The binder covered a surface of the target that ran from an arginine-rich helix, across a loop bearing a histidine and a phenylalanine, to a helical stretch rich in aspartate. The target was a barstar family protein from a Geminicoccaceae bacterium, possibly a single domain of it, and the binder was a helical miniprotein of 92 residues.

Target sequence: MSGWPRVARLDGRQRTKAAVMRKLRRDLRLPRHFGGNLDALFDSLTTDVGGPVRVSWHVTKGAAAGLGDDLAPLRRTMEEAAAERPDLEVAIRG

Starting binder sequence: SRRRRLAREALRAVDALERFADREARAGGAGDPDAAEDERLRLNGELSKLLHELKRVVPRERMQAHRRRLGPDASLNEAIRIDREFHEGLLA

All structures and binding outcomes described here were computed, and none was measured experimentally. In the starting model, the binder's second helix laid D34, E37 and D38 against the target's R22, R25 and R26, and reached the target's loop with L41 and N44. Further along the binder, L70, G71 and A79 met the target's H33. Each trial altered the best binder so far, called the template, and was compared with it.

The first trial combined R40->D and L41->Y, and was predicted to destabilize the complex severely. Binder R40 had lain near the like charges of target R25 and R32, while L41 had nestled against target M21, R22, F34 and G36. The variant could not be placed reliably on the target. Tyrosine may have been too bulky for that site, but the two changes could not be separated.

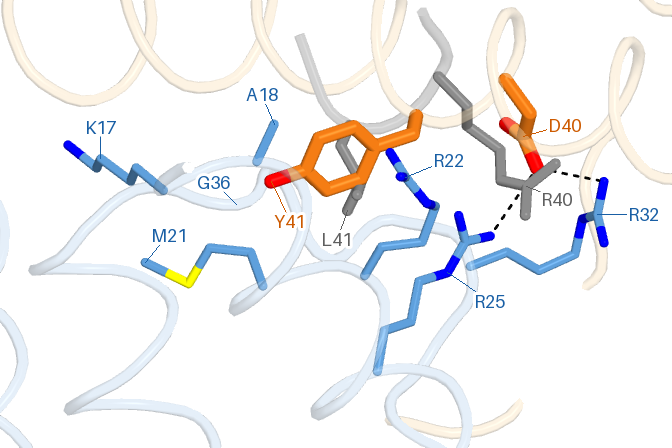
Close-up of R40->D and L41->Y with target M21, R22, R25, R32 and G36, showing old side chains in gray, new ones in orange and target residues in blue. Throughout, dashed lines are the polar contacts of just the one model drawn; a bond that most other predictions lack is treated as absent in the text.

E37->A, tried next, was predicted to impair binding greatly. This glutamate of the second helix had rested against target R22, R25 and R26, forming salt bridges with the latter two. Alanine offered neither the charge nor the reach for this role, which probably explains why no dependable binding mode emerged.

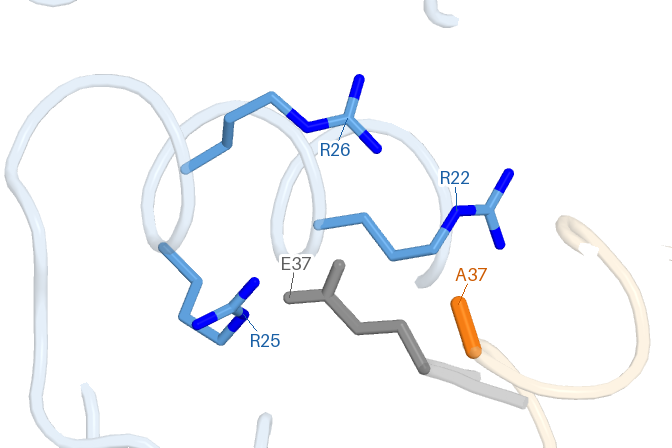
E37->A beside target R22, R25 and R26.

In the third trial, L41->M and H52->N were together predicted to stabilize the complex. Methionine retained the leucine's side-chain partners, and its flexible, unbranched chain may have suited them well. Farther along the helix, asparagine gave up the histidine's hydrogen bond to target D43 and only grazed target D39. Binder S48 gained a hydrogen bond to target N37, while binder G45 lost one and binder N44 withdrew from target F34. Neither change could be credited alone, and both entered the template.

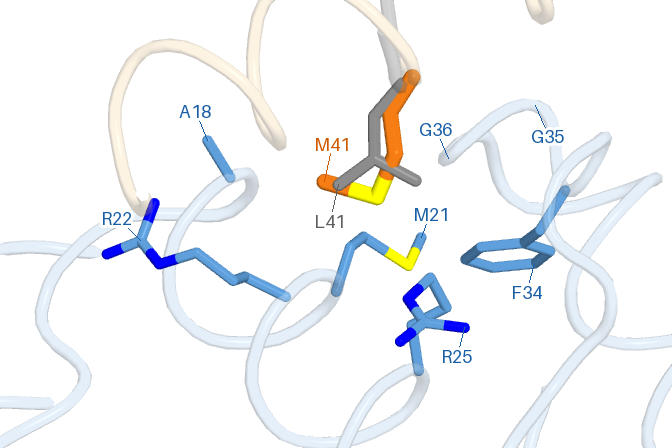
L41->M among target M21, R22, F34 and G36.

A79->M, in the fourth helix, was predicted to impair binding. Methionine touched target H33 as alanine had, but binder G71 lost its backbone hydrogen bond to that histidine, and binder P72 settled against target P31 and R32. The longer side chain seemed to have shifted the neighbouring binder loop, and it was not kept.

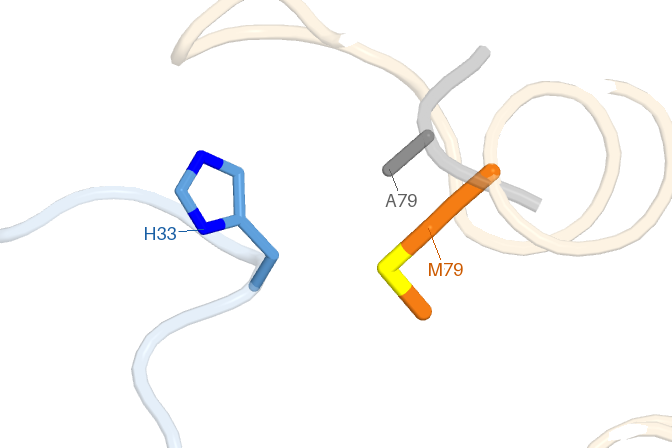
A79->M next to target H33.

The fifth trial paired F20->W with G71->A, and binding was predicted to improve. Position 20, in the first helix, had no persistent contact with the target before or after. In the binder's loop, A71 preserved the backbone hydrogen bond to target H33, and P72 came to rest on target D48, although binder N44 lost its hydrogen bond to the backbone of target R32. Alanine may have stiffened the loop, or tryptophan may have helped the fold. Both were carried forward.

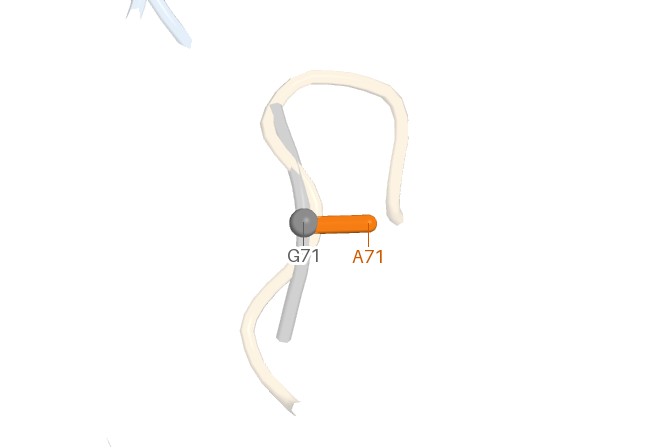
G71->A, with no target residue near enough to be drawn.

L70->H, in the same loop, was predicted to destabilize the complex markedly. Histidine kept the leucine's contact with target H33 and even added a hydrogen bond to it. The contacts therefore did not explain the result, and the template retained leucine.

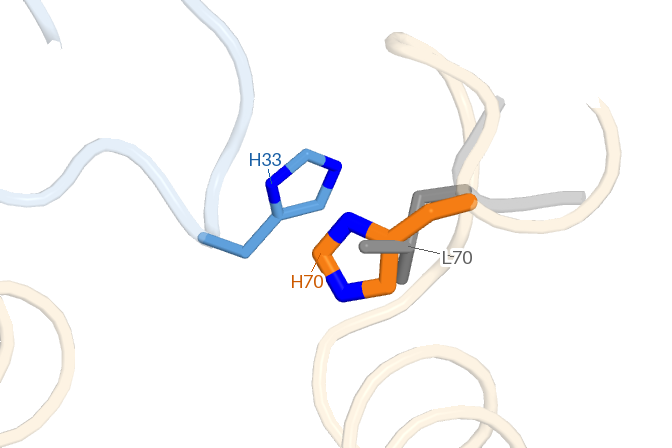
L70->H beside target H33.

A large loss of binding was predicted for the seventh trial, A71->F with N77->R. Phenylalanine spread across target P31, H33 and D48, but the backbone hydrogen bond to H33 disappeared, as did the contact of binder P72 with target D48. Position 77, in the fourth helix, stayed clear of the target. The ring may have displaced the loop, though a contribution from the arginine could not be excluded.

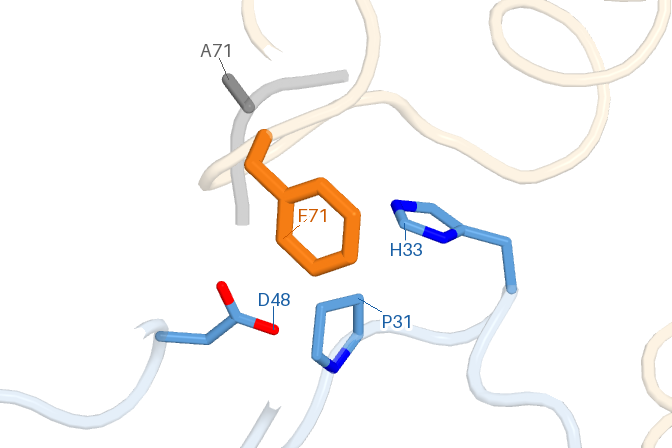
A71->F with target P31, H33 and D48.

D38->A and L70->M together were predicted to impair binding strongly. Alanine removed the aspartate's salt bridge with target R22, and binder D34 also lost its hold on that arginine. Since methionine touched target H33 as leucine had, the weakened charge pairing was the more evident explanation, although it was not tested separately.

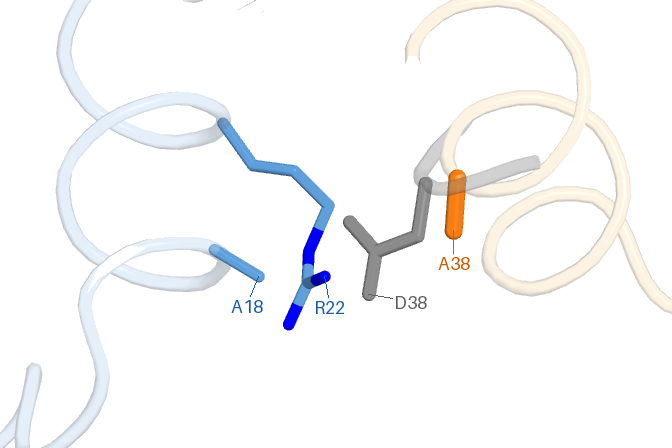
D38->A near target A18 and R22.

The ninth trial introduced P33->R and D34->E at the start of the second helix, and the complex was predicted to be far less stable. Binder P33 had just brushed target R26, whereas arginine made no lasting contact. E34 kept the salt bridge with target R22 but lost that with R26. Conserving the charge thus did not conserve the pairing, and the added arginine may have been unwelcome near so basic a surface.

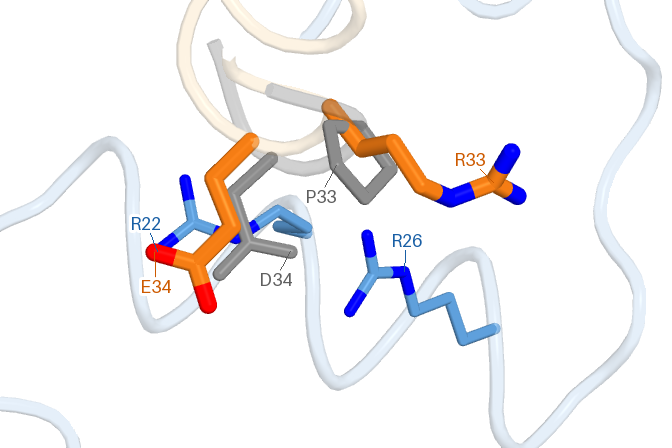
P33->R and D34->E with target R22 and R26.

N44->S with L76->Y was predicted to destabilize the complex considerably. The shorter serine only skimmed the target's loop, where asparagine had lain against H33. Tyrosine, in the fourth helix, made fuller contact with target R32 than leucine had. Binder R40 moved onto target H33 and F34, and binder E37 lost its close fit against target R26. Either change could have caused this rearrangement.

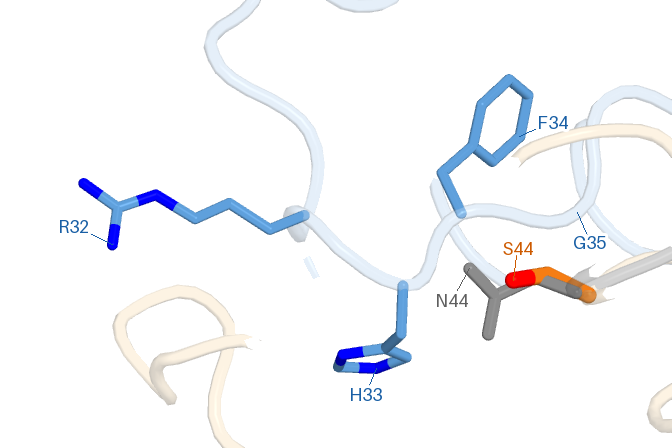
N44->S facing target R32, H33, F34 and G35.

In the eleventh trial, S48->A was predicted to impair binding. This serine of the second helix had formed a hydrogen bond with target N37, which alanine hardly reached. Loss of the hydroxyl beside a polar partner was the simplest interpretation, and serine was retained.

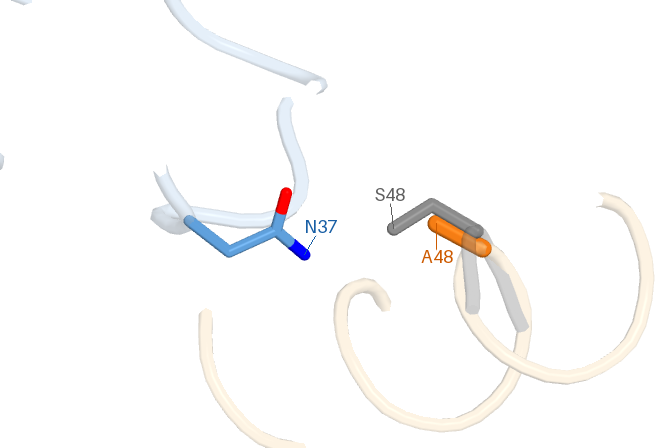
S48->A beside target N37.

For D34->P combined with R40->D, the prediction was a sharp impairment of binding. D40 turned the like-charge encounter with target R25 and R32 into salt bridges, although the arginine's hydrogen bond to the R32 backbone was lost. Proline abandoned the aspartate's salt bridges with target R22 and R26, and binder E37 switched from target R25 and R26 to R22. The new pairs apparently could not compensate for disturbing the existing network.

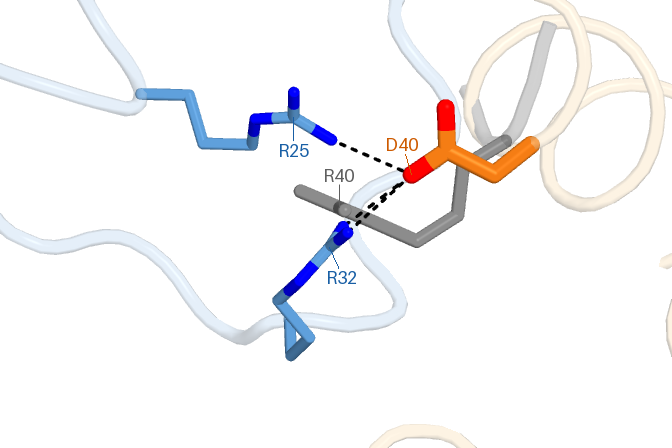
R40->D with target R25 and R32.

The thirteenth trial repeated E37->A on the current template, where it was predicted to impair binding, though less severely than before. Alanine lost the salt bridges with target R25 and R26. Binder D38 took over the pairing with R25, perhaps softening the loss, but binder D34 and M41 both drew away from target R22. The glutamate thus appeared to support its neighbours' contacts as well as its own.

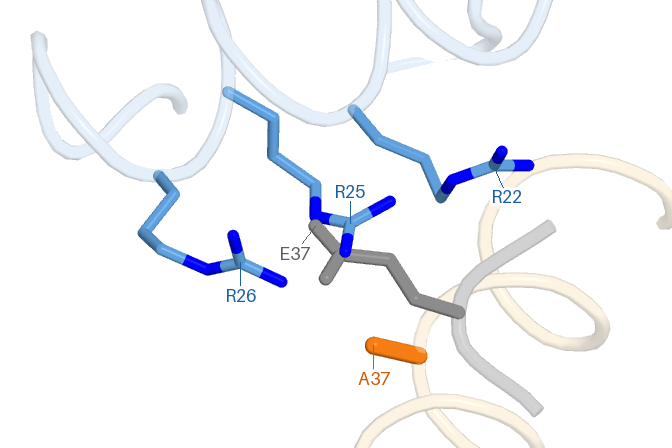
E37->A with target R22, R25 and R26.

A71->L and A74->F, both in the binder's loop, were predicted to destabilize the complex greatly. Leucine leaned on target D48, while binder P72 lost that contact and the backbone hydrogen bond to target H33 vanished. F74, like the alanine before it, made only glancing contact with target R32. The resemblance to the seventh trial suggested that position 71 had little room, although both trials included a second change.

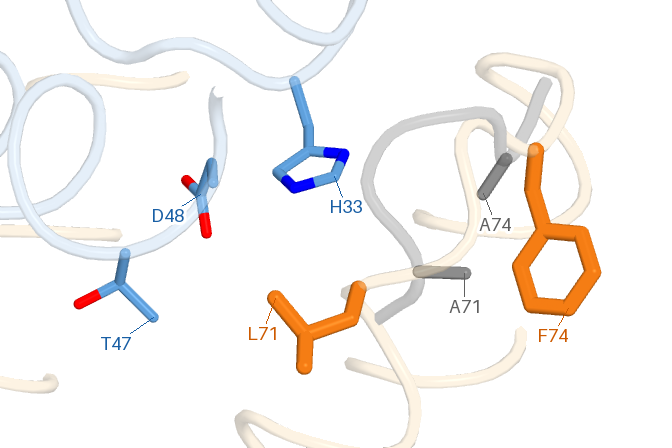
A71->L and A74->F near target H33, T47 and D48.

E37->Y, in the fifteenth trial, was predicted to impair binding severely. The variant had no trustworthy placement on the target. Tyrosine had length but lacked the charge that had paired glutamate with target R25 and R26. Taken with the alanine results, this pointed to a need for the carboxylate.

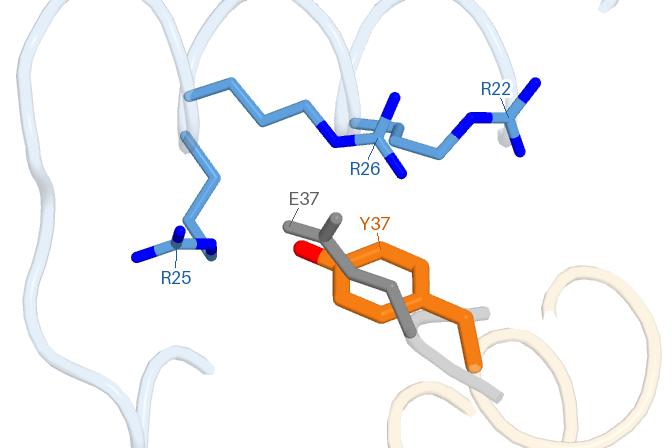
E37->Y beside target R22, R25 and R26, with the variant laid onto the earlier design's pose.

The sixteenth trial, D83->Q, was predicted to stabilize the complex. Neither residue at this position in the fourth helix touched the target consistently, so the contacts offered no explanation, and any benefit of removing the charge was presumably indirect. The hydrogen bond between binder S48 and target N37 was lost, suggesting that it was not indispensable. Glutamine joined the template.

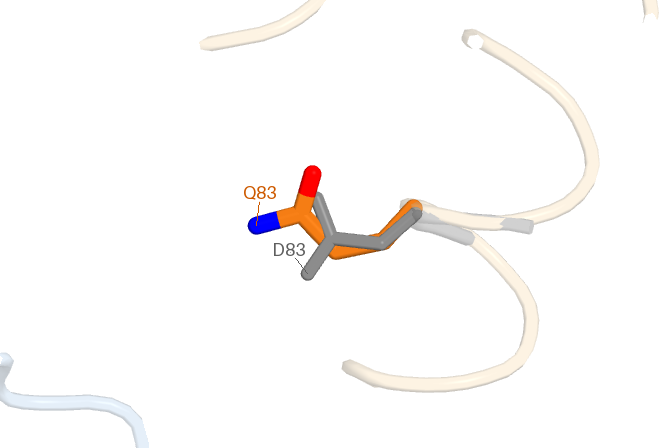
D83->Q, with no target residue close enough to be shown.

With A79->Q, binding was predicted to be impaired. Glutamine stayed against target H33 and the bond from binder S48 to target N37 returned, but binder E37 loosened against target R25, and binder R67 lost a salt bridge with target D43. Since a polar and a nonpolar replacement had both fared worse than alanine, size was the likely difficulty.

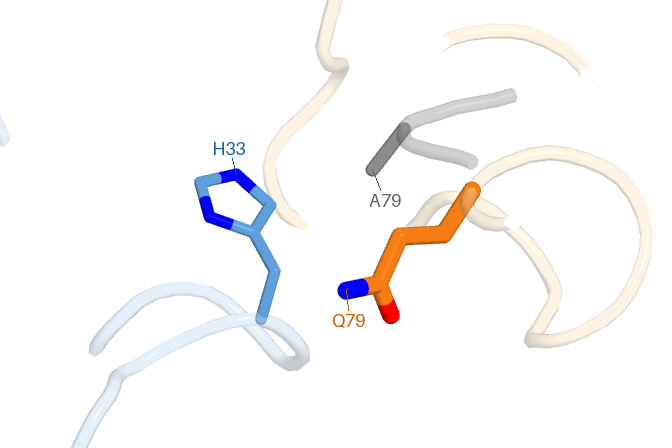
A79->Q next to target H33.

The eighteenth trial joined M41->E to P72->A and was predicted to destabilize the complex substantially. Glutamate formed a salt bridge with target R25 but left target M21 and R22, and binder D34 and E37 also lost contact with R22. Alanine kept the proline's contact with target D48. Placing a charge in a partly nonpolar site was the more visible problem, though the loop may also have missed the rigidity of proline.

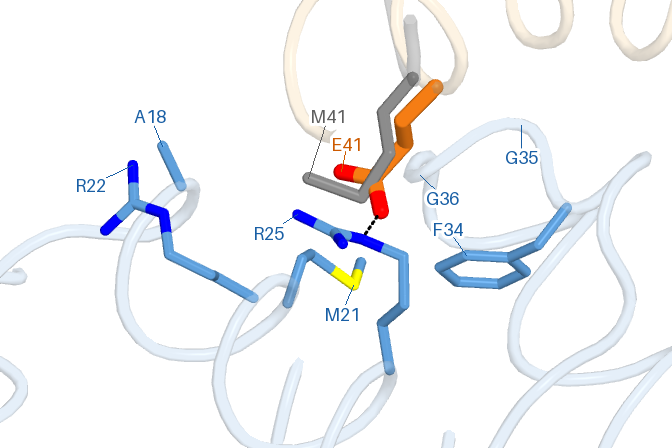
M41->E among target M21, R22, R25, F34 and G36.

The best design was therefore the template from the sixteenth trial, carrying F20->W, L41->M, H52->N, G71->A and D83->Q. It was predicted to bind far better than the starting design, and its interface was modelled with confidence.

Final binder sequence: SRRRRLAREALRAVDALERWADREARAGGAGDPDAAEDERMRLNGELSKLLNELKRVVPRERMQAHRRRLAPDASLNEAIRIQREFHEGLLA

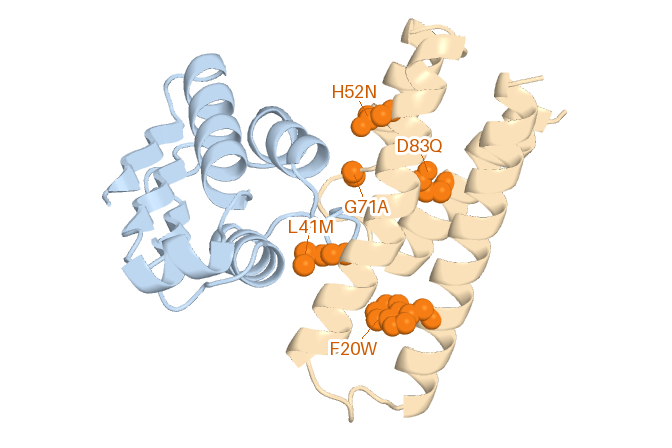
The whole final complex, with the target in pale blue, the binder in pale orange and the side chains that differ from the start as orange spheres.

Overall, the predictions favored acidic side chains at binder positions 34, 37 and 38, facing target R22, R25 and R26, with the clearest evidence for glutamate at 37. Beside them, they favored a flexible nonpolar residue at 41, against target M21, R22, F34 and G36. Target H33 was best accommodated by asparagine at 44, alanine at 79 and a small residue at 71 that preserved the backbone hydrogen bond, with leucine preferred nearby at 70. At the acidic end of the surface, binder N52 hydrogen-bonded to target D39, binder R67 paired with target D43 and D48, and binder P72 rested on target D48, although none of these was tested alone. Serine was preferred to alanine at binder position 48.

The predictions disfavored removing the binder's acids opposite the arginines and enlarging positions 71 or 79. Designs with tyrosine or glutamate at 41, or aspartate at 40, also fared poorly, though always alongside another change. New salt bridges and hydrogen bonds were no assurance of better predicted binding, particularly when they came at the expense of the existing contacts with the target's arginines.